# Editing a nanobody against UPF0102 protein GBA63_10065

Our target is the UPF0102 protein GBA63_10065, from Rubrobacteraceae.

Target sequence: MPGPPPELRRGLGLNNRPSGKRGERLARRFLEERGYTVVDQNYRTRHGELDLVASKDGTLVVVEVKLRRGTGFGDPLEAITLRKQRTIRAITEEYLLEKSPTFHTLRFDAIGILARSDGVRISHVTDAF

Starting nanobody, numbered sequentially along the chain: QVQLQESGGGLVQPGGSLRLSCAASGTIFGGYFMGWYRQAPGKERELVASIIFESRLKYAESVEGRFTISRDNVKNTLYLQMNSLKPEDTAMYYCRDLLYSSWGQGTQVTVSS

Predicted structure:
């Protein structure tokens, strides 16, 4: 079922694209199942937001999540634009100054989620940008 | 854009010392989150040392106690002091800005009698 759960009915005011928050929940679970700890989610600044911030083995990982629906021509991850990459890095600098997390190295990943009628396909690209 | 230039490599005898330098240009960003990596022939790049802000330091287990990472904020330069060098330290050494994933071109360190 690619759409939202039935409990996300019209009466709840959830008529937007059903993929936003669900994509991030799927990505979070995917990472946690693989040994990551999600340390922050939807960190917002005046310049935009980071989707997920995760940690594993001293590596802090900023994860951009992209959800697509449809037939799935090729890779569910499309290239993140250079402008988006610069924005994510700028927000990350602000995050590091504000939160002072413990880490030894930093990585920028992407998770693509292709939602089809017969299920979802999740791709995780480490060092994606 | 941050541009990085390594220097200070060379040929040295086992037990000797070298100090690597990494000069950063375009310095509005970078310098808070820096690291040294190395790559021996046929191997993957590995983290040697990182410095977060001015004082949060991490070293690879194989170099702890022998190498020291530091930063000169006035010169905008990252250093790696390498003491008690061993043949297994032979590699191309790269400095990196972790936030922008920028790499220098590398400087060769060769430890051999």
């Amino acid at each position: 079922m690619p759409g939202p759960p039935p409990e996300l009915r019209r009466g709840l005011g959830l008529n937007n694209r059903p993929s936003g928050k669900r994509g991030e929940r799927l990505a979070r679970r995917f990472l946690e199942e693989r040994g990551y700890t999600v340390v922050d989610q939807n960190y917002r600044t005046r310049h935009g937001e980071l989707d997920l911030v995760a940690s594993k083995d001293g590596t802090l990982v900023v994860v951009e999540v992209k959800l697509r629906r449809g037939t799935g021509f090729g890779d569910p991850l499309e290239a993140i634009t250079l402008r988006k990459q610069r924005t994510i890095r700028a927000i990350t600098e602000e995050y590091l100054l504000e939160k002072s997390p413990t880490f030894h190295t930093l990585r920028f990943d992407a998770i693509g989620i292709l939602a089809r009628s017969d299920g979802v396909r999740i791709s995780h690209v480490t060092d994606a940008f | 854009q941050v541009q990085l230039q390594e220097s200070g490599g060379g040929l040295v005898q086992p037990g000797g010392s070298l100090r690597l330098s990494c000069a950063a240009s375009g310095t509005i960003f970078g310098g808070y989150f820096m690291g040294w990596y190395r790559q021996a022939p046929g191997k993957e790049r590995e983290l040697v040392a990182s410095i977060i802000f001015e004082s949060r330091l991490k070293y690879a287990e194989s170099v702890e106690g022998r190498f020291t990472i530091s930063r000169d904020n006035v010169k905008n330069t990252l250093y790696l002091q390498m003491n008690s060098l061993k043949p297994e330290d032979t590699a191309m050494y790269y400095c990196r800005d972790l936030l922008y994933s920028s790499w220098g071109q590398g400087t060769q360190v060769t430890v051999s009698s």

Every structure and every verdict on binding here comes from a prediction, not a measurement.

## Round 1: Phe33Pro + Leu98Trp

We begin with the binder's Phe33, in CDR1, which rests against target Leu96 and Phe103. Its Leu98, in CDR3, only grazes target His104, Thr105, Leu106 and Phe108.

Our calculations indicate that Phe33Pro + Leu98Trp strongly disfavors complex formation. The variant has no reliable placement on the target. Proline removes an aromatic face while tryptophan adds bulk, and either could be responsible. We keep the starting design.

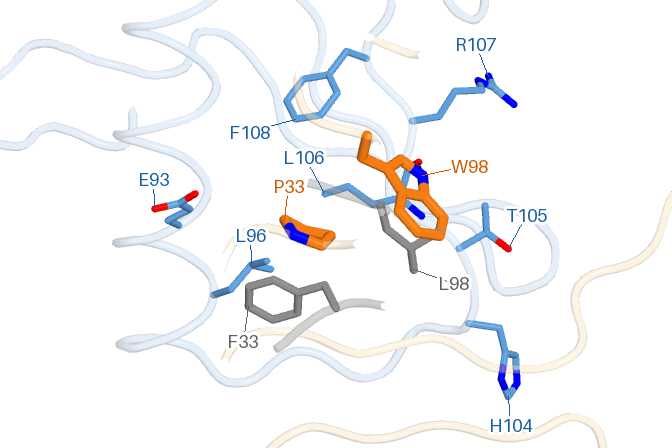
Phe33Pro + Leu98Trp near target Leu96, His104 and Leu106, with old side chains gray, new ones orange and target residues blue. Throughout, dashed lines are the polar contacts of just the one model drawn; a bond that most other predictions lack is treated as absent in the text.

## Round 2: Arg56Phe

In CDR2, the binder's Arg56 hydrogen-bonds to the backbone of target Pro101.

With Arg56Phe, binding is expected to fall far below that of the best design so far. No convincing complex emerges. A phenyl ring cannot donate a hydrogen bond, so this target loop probably prefers a polar neighbor here. The edit is dropped.

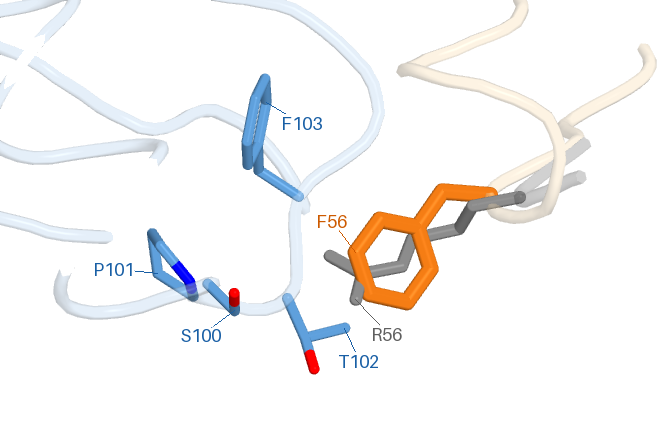
Arg56Phe, laid onto the earlier design's pose, beside target Ser100, Pro101, Thr102 and Phe103.

## Round 3: Leu99Lys

Now to CDR3, where the binder's Leu99 lies against Thr92 and Glu93 on a target helix, and its backbone hydrogen-bonds to target Arg89.

The Leu99Lys variant's engagement with the target likely fades sharply, and its position becomes uncertain. You might expect lysine to pair with Glu93, but it also brings positive charge near Arg89 and gives up leucine's branched, nonpolar shape. That shape may be what matters. Leucine stays.

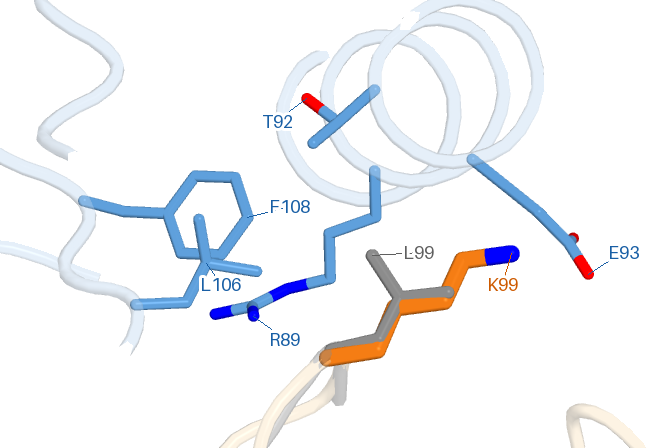
Leu99Lys, laid onto the earlier design's pose, near target Arg89, Thr92 and Glu93.

## Round 4: Leu99Val + Ser101Gly

Here the same leucine changes together with the binder's Ser101, which also hydrogen-bonds to target Arg89.

For Leu99Val + Ser101Gly, the predicted call is much worse. We get no trustworthy pose. Valine has less reach than leucine and glycine lacks serine's hydroxyl, so both could loosen the hold on the helix. Neither is kept.

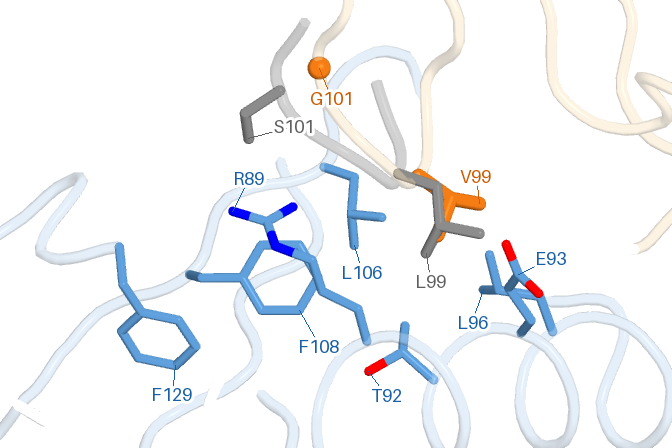
Leu99Val + Ser101Gly near target Arg89, Thr92, Glu93 and Leu96.

## Round 5: Phe33Trp + Phe53His

Next come the binder's Phe33, against target Leu96 and Phe103, and its Phe53, in CDR2, against target Leu97.

Consider Phe33Trp + Phe53His, which tends to worsen predicted binding. Both positions stay aromatic, one larger and one more polar, yet the model cannot settle on a complex. That leaves no contacts to explain the loss and no verdict on either edit alone. We stay with the start.

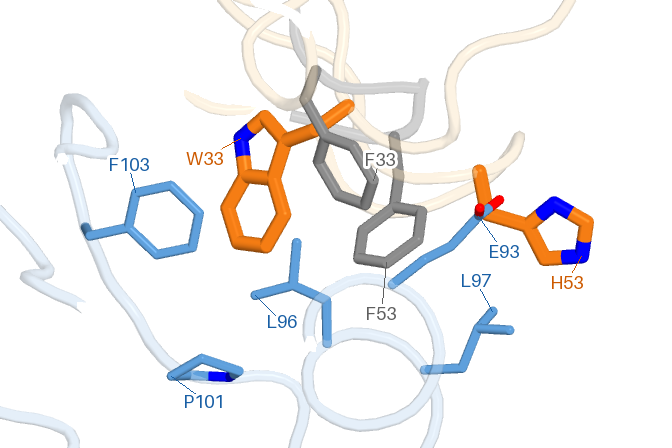
Phe33Trp + Phe53His near target Leu96, Leu97 and Phe103.

## Round 6: Ile52Gln + Phe53His

Both edits are in CDR2, where the binder's Ile52 leans on target Phe103 and its Phe53 on target Leu97.

Against the best design so far, Ile52Gln + Phe53His likely wins on binding. His53 keeps the Leu97 contact, while Gln52 only brushes Phe103. The binder's Tyr32 and Phe33 now reach Leu97, and its Tyr37 bonds to the backbone of target His104. In exchange, its Phe33 leaves Phe103, and its Ser50 and Arg56 lose their bonds to the target backbone. The gain may come from this reseating as a whole. Both edits go forward.

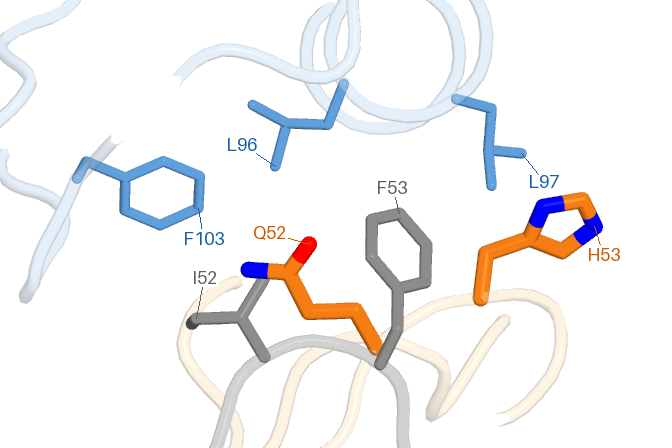
Ile52Gln + Phe53His beside target Leu96, Leu97 and Phe103.

## Round 7: Gly31Leu

The binder's Gly31, in CDR1, is only just in touch with target Glu93.

Our calculations indicate that Gly31Leu disfavors complex formation. The leucine finds no lasting partner on the target. Replacing glycine can restrict a loop's shape, but the contacts don't tell us the cause. We keep glycine in this round.

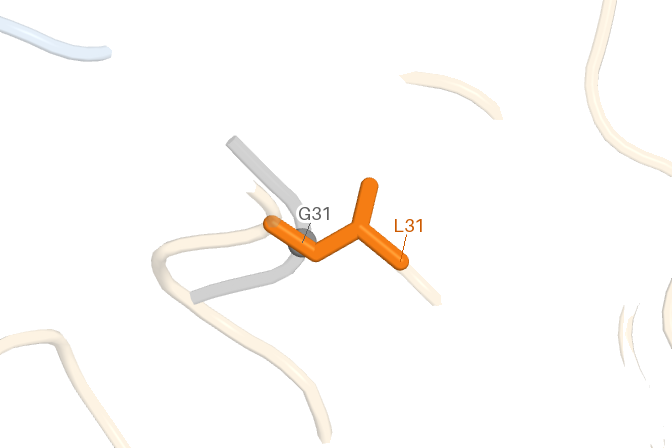
Gly31Leu, with no target residue close enough to be drawn.

## Round 8: Gly30Tyr + Arg96Tyr

The binder's Gly30 skims target Glu93, and its Arg96, in CDR3, sits at the fringe of target Thr105 and Leu106.

Once we make Gly30Tyr + Arg96Tyr, binding is expected to drop steeply. The variant has no dependable pose. Light contact evidently need not mean freedom to change: the rings may crowd the loops, or the lost charge may matter. Both edits are discarded.

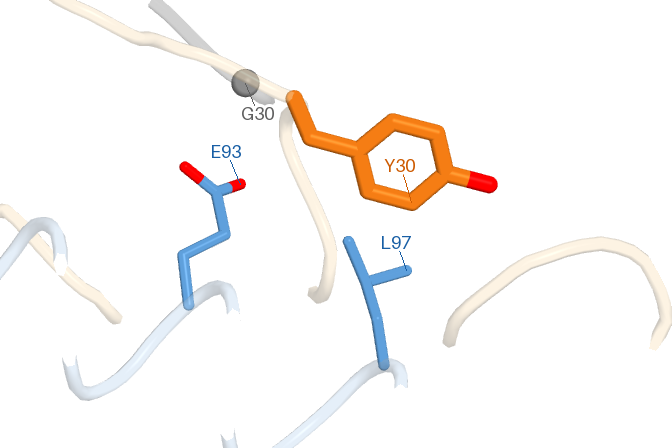
Gly30Tyr near target Glu93 and Leu97.

## Round 9: Leu57Ile

The binder's Leu57, in CDR2, makes no consistent contact with the target.

The Leu57Ile variant's engagement likely weakens. Isoleucine stays off the target too, but other contacts shift. The binder's Gln52 settles against target Phe103, and its Arg56 bonds to the backbone of target Ser100 and Pro101. Meanwhile, binder Phe33, Tyr37 and Leu98 lose target Leu97, Thr105 and Phe103, respectively. Perhaps branching nearer the backbone repositions CDR2 at the expense of nonpolar contact elsewhere. We retain leucine.

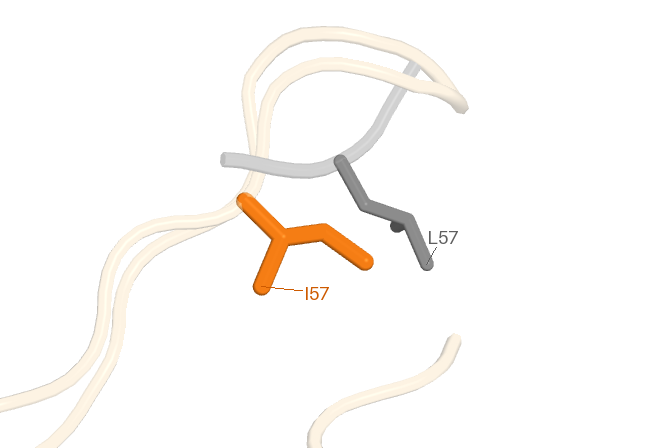
Leu57Ile, with no target residue near enough to appear.

## Round 10: Tyr32Lys + Lys58His

The binder's Tyr32 lies across target Glu93 and Leu97, while its Lys58 makes only glancing contact with target Thr102 and Phe103.

For Tyr32Lys + Lys58His, the predicted call is better. Lys32 touches the helix only lightly, but His58 rests against target His104. Binder Phe33 and Gln52 both close on target Phe103, and Gln52 also bonds to its backbone. Binder Tyr37 loses its bond to the His104 backbone, and binder Leu98 leaves Phe103. A closer fit around the target loop plausibly explains the gain, though we cannot divide the credit. This pair joins the best design so far.

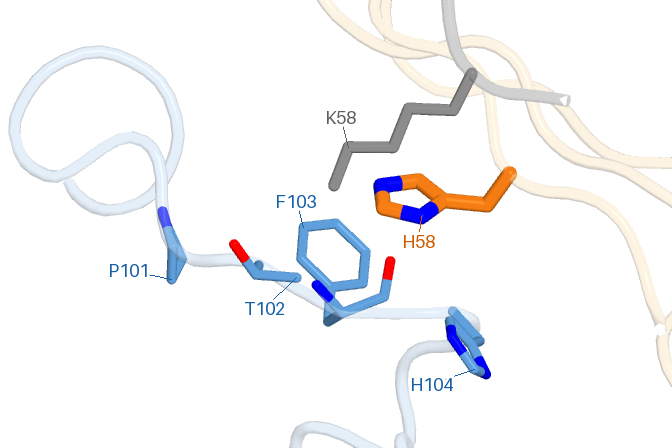
Lys58His beside target Thr102, Phe103 and His104.

## Round 11: Phe33Asp + Leu99Asn

By now the binder's Phe33 covers target Leu96, Leu97 and Phe103. Its Leu99 meets target Thr92, Glu93 and Leu106, and retains the backbone bond to Arg89.

Take Phe33Asp + Leu99Asn, which is predicted to worsen binding greatly. No credible complex forms in the model. Small polar side chains are costly to bury, and probably cover these largely nonpolar surfaces poorly. Neither edit survives.

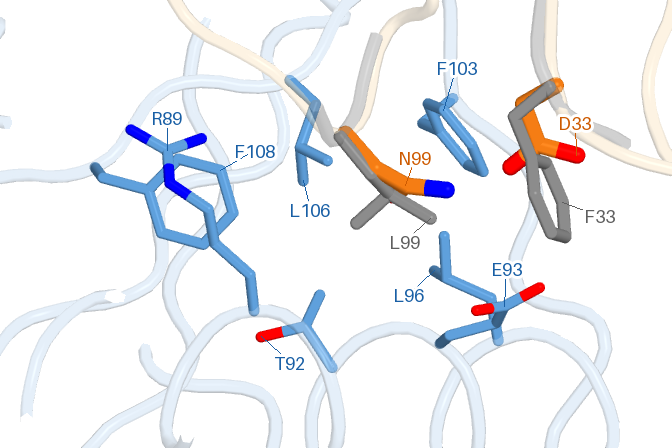
Phe33Asp + Leu99Asn, laid onto the earlier design's pose, near target Thr92, Glu93, Leu96 and Phe103.

## Round 12: Ser50Ala + Leu99Phe

The binder's Ser50, in CDR2, hydrogen-bonds to the backbone of target His104, and its Leu99 still sits against Thr92, Glu93 and Leu106.

Against the best design so far, Ser50Ala + Leu99Phe likely loses by a wide margin. Its placement is unresolved. Alanine removes the hydroxyl, and phenylalanine may be too large for leucine's seat. Every replacement of Leu99 has fared badly, suggesting a shape requirement, although only lysine was tested alone. We keep both original residues.

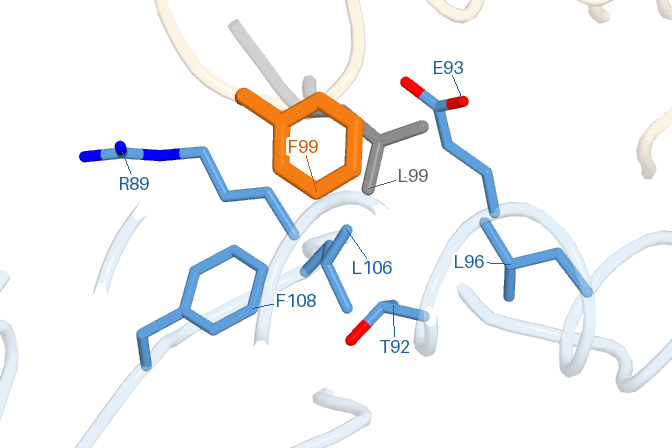
Leu99Phe near target Arg89, Thr92, Glu93 and Leu106.

## Round 13: Gln52Lys + His53Gly

The binder's Gln52 lies against target Phe103 and bonds to its backbone. Next door, its His53 touches target Leu97 and Ser100, hydrogen-bonding to the serine.

Our calculations indicate that Gln52Lys + His53Gly strongly disfavors the complex. Lys52 preserves glutamine's contacts, but Gly53 hardly reaches Leu97 and loses Ser100. Binder Phe33 slips off target Phe103 as binder Leu98 moves onto it, Tyr37 trades its bond to target Thr105 for one to the His104 backbone, and Arg56 releases the Ser100 backbone. The missing ring is a natural suspect, but the added charge could contribute. We keep neither edit.

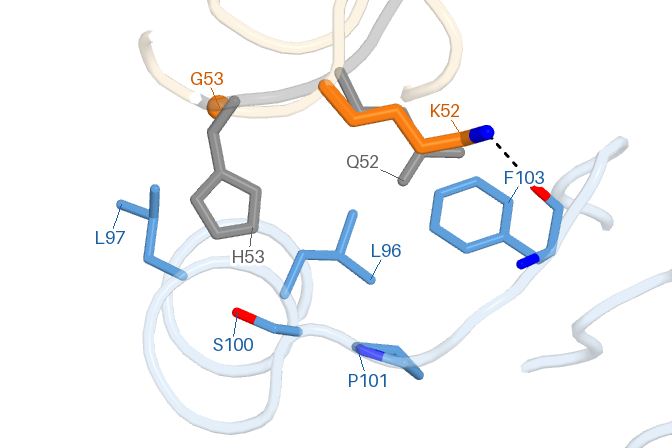
Gln52Lys + His53Gly near target Leu97, Ser100 and Phe103.

## Round 14: Phe33Met + Tyr100Glu

The binder's Phe33 still spans target Leu96, Leu97 and Phe103. Its Tyr100, in CDR3, lies along target Arg89 and Glu93 and hydrogen-bonds to the latter.

With Phe33Met + Tyr100Glu, binding is expected to decrease markedly. We cannot place this variant with confidence. Methionine is nonpolar but has no flat ring, and glutamate, though it could attract Arg89, may be repelled by Glu93. Both aromatics remain.

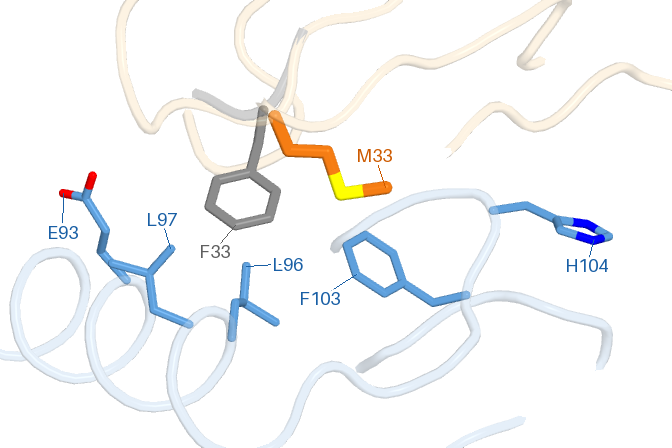
Phe33Met, laid onto the earlier design's pose, near target Leu96, Leu97 and Phe103.

## Round 15: Glu54Asn

The binder's Glu54, in CDR2, has no regular partner on the target.

The Glu54Asn variant's engagement likely intensifies. Asparagine has no regular partner either, so the effect seems indirect. Binder Lys32 forms a salt bridge with target Glu93, and binder Leu98 meets target Thr105, while binder Arg56 loses its bond to the Ser100 backbone. Removing a negative charge may ease the approach to Glu93 or free Lys32 to pair with it. We carry Asn54 forward.

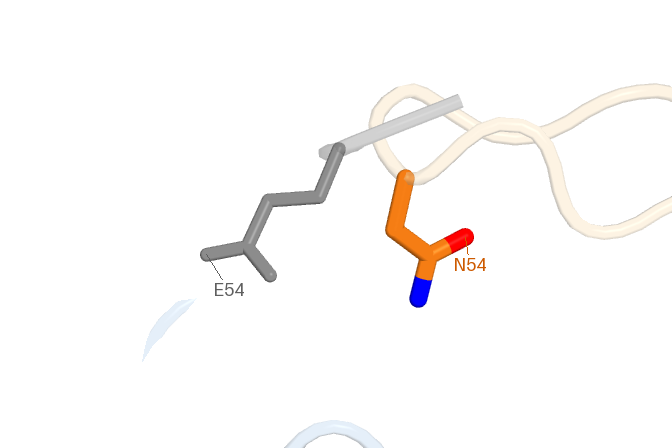
Glu54Asn, with no target residue close enough to show.

## Round 16: Gly31Leu + Phe33Trp

Back in CDR1, the binder's Gly31 now has no stable target contact, and its Phe33 sits on target Leu96, Leu97 and Phe103.

For Gly31Leu + Phe33Trp, the predicted call is better. Leu31 stays off the target, while Trp33 keeps phenylalanine's partners and adds Glu93. Binder Gln52 gains a bond to the target's Pro101 backbone, and binder His53 touches and bonds to Ser100 again. Binder Lys32, Leu98 and Leu99 give up target Leu97, Thr105 and Leu106, respectively.

The broader ring may fill this patch more fully. But remember that both edits appeared in earlier losing variants, so their value seems to depend on the surrounding sequence. We keep them as a pair.

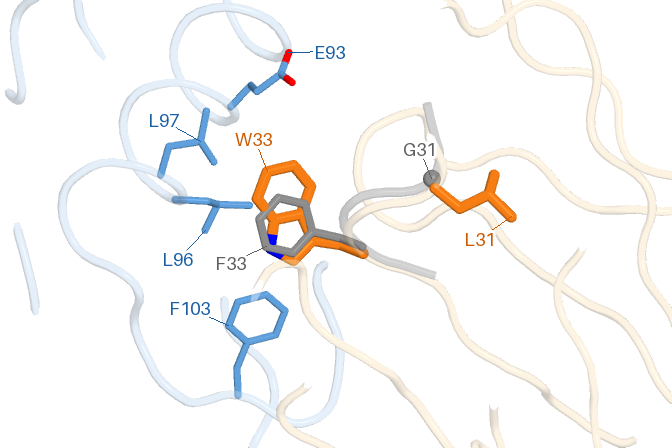
Gly31Leu + Phe33Trp, with target Glu93, Leu96, Leu97 and Phe103.

## Round 17: His53Asn + Leu98Gln

The binder's His53 contacts target Leu97 and bonds to Ser100, while its Leu98 rests on Leu106 in a target strand.

Consider His53Asn + Leu98Gln, which tends to leave predicted binding about where it was. Asn53 scarcely touches Leu97, but Gln98 lies along Thr105 and Leu106 and bonds to the backbone of target His104 and Leu106. Binder Ser50 gains contact with His104, and binder Leu47 leaves Thr105. Binder Arg96 swaps a salt bridge with target Asp127 for a bond to the Leu106 backbone. The gains plausibly offset the losses, and the best design so far stands.

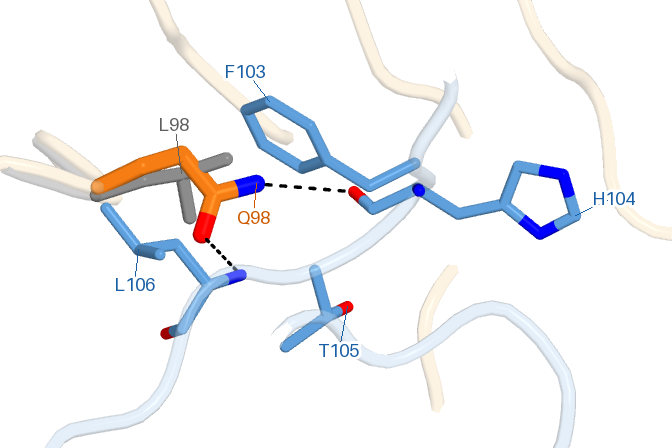
Leu98Gln beside target His104, Thr105 and Leu106.

## Round 18: Gln52Asn + Ser101Gly

The binder's Gln52 lies against target Phe103 and bonds to the backbone of Pro101 and Phe103. Its Ser101 bonds to target Arg89.

Against the best design so far, Gln52Asn + Ser101Gly likely loses on binding. Neither new residue holds a target contact. Binder Tyr100 gains a bond to Glu93, but binder Leu47, His53 and Arg96 lose their links to target Thr105, Ser100 and Asp127, respectively. Asparagine is probably too short to reach the loop, and glycine has no hydroxyl for Arg89. Both edits are set aside.

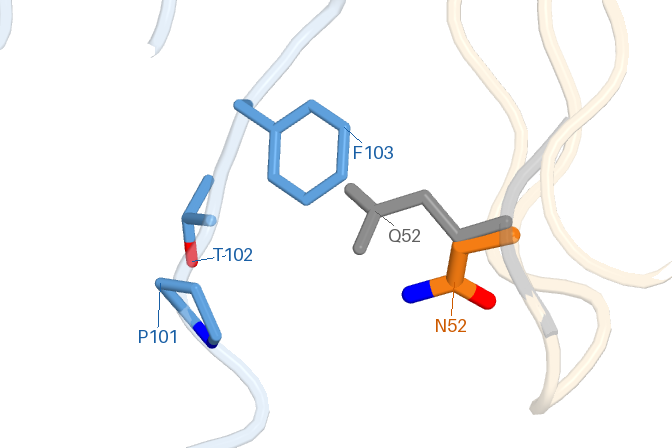
Gln52Asn near target Pro101, Thr102 and Phe103.

## What this target wants

The best design overall comes from round 16 and carries Gly31Leu + Tyr32Lys + Phe33Trp + Ile52Gln + Phe53His + Glu54Asn + Lys58His. It is predicted to bind far better than the start, with a confidently modelled interface.

Final sequence: QVQLQESGGGLVQPGGSLRLSCAASGTIFGLKWMGWYRQAPGKERELVASIQHNSRLHYAESVEGRFTISRDNVKNTLYLQMNSLKPEDTAMYYCRDLLYSSWGQGTQVTVSS

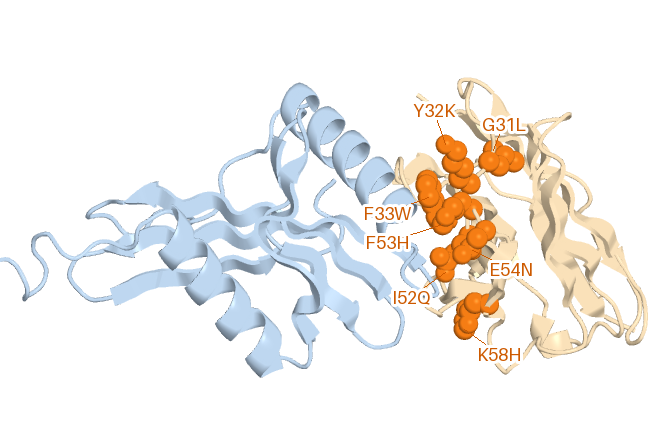
The whole final complex, with the target pale blue, the binder pale orange and side chains that differ from the start as orange spheres.

Along the target's helix, the predictions favor an aromatic at binder position 33, here tryptophan, covering Glu93, Leu96, Leu97 and nearby Phe103. They favor leucine at 99 against Thr92 and Glu93, with its backbone and binder Ser101 bonding to target Arg89. Binder Lys32 supplies a countercharge for Glu93.

Along the target's loop, they favor polar side chains with enough reach. Binder Ser50 and Gln52 bond to its backbone, while binder His53, Arg56 and His58 bond to target Ser100, Thr102 and His104, respectively. Beyond that, the binder's framework Tyr37 and Leu47 meet target Thr105, its Leu98 meets Leu106, and its Arg96 pairs with Asp127. Away from the contacts, the predictions prefer asparagine to glutamate at binder position 54, and leucine to isoleucine at 57.

They argue against lysine at 99 and phenylalanine at 56. More tentatively, since these edits came in pairs, they argue against other replacements of Leu99, losing the ring at 33 or 100, shortening Gln52, and putting glycine at 53 or 101.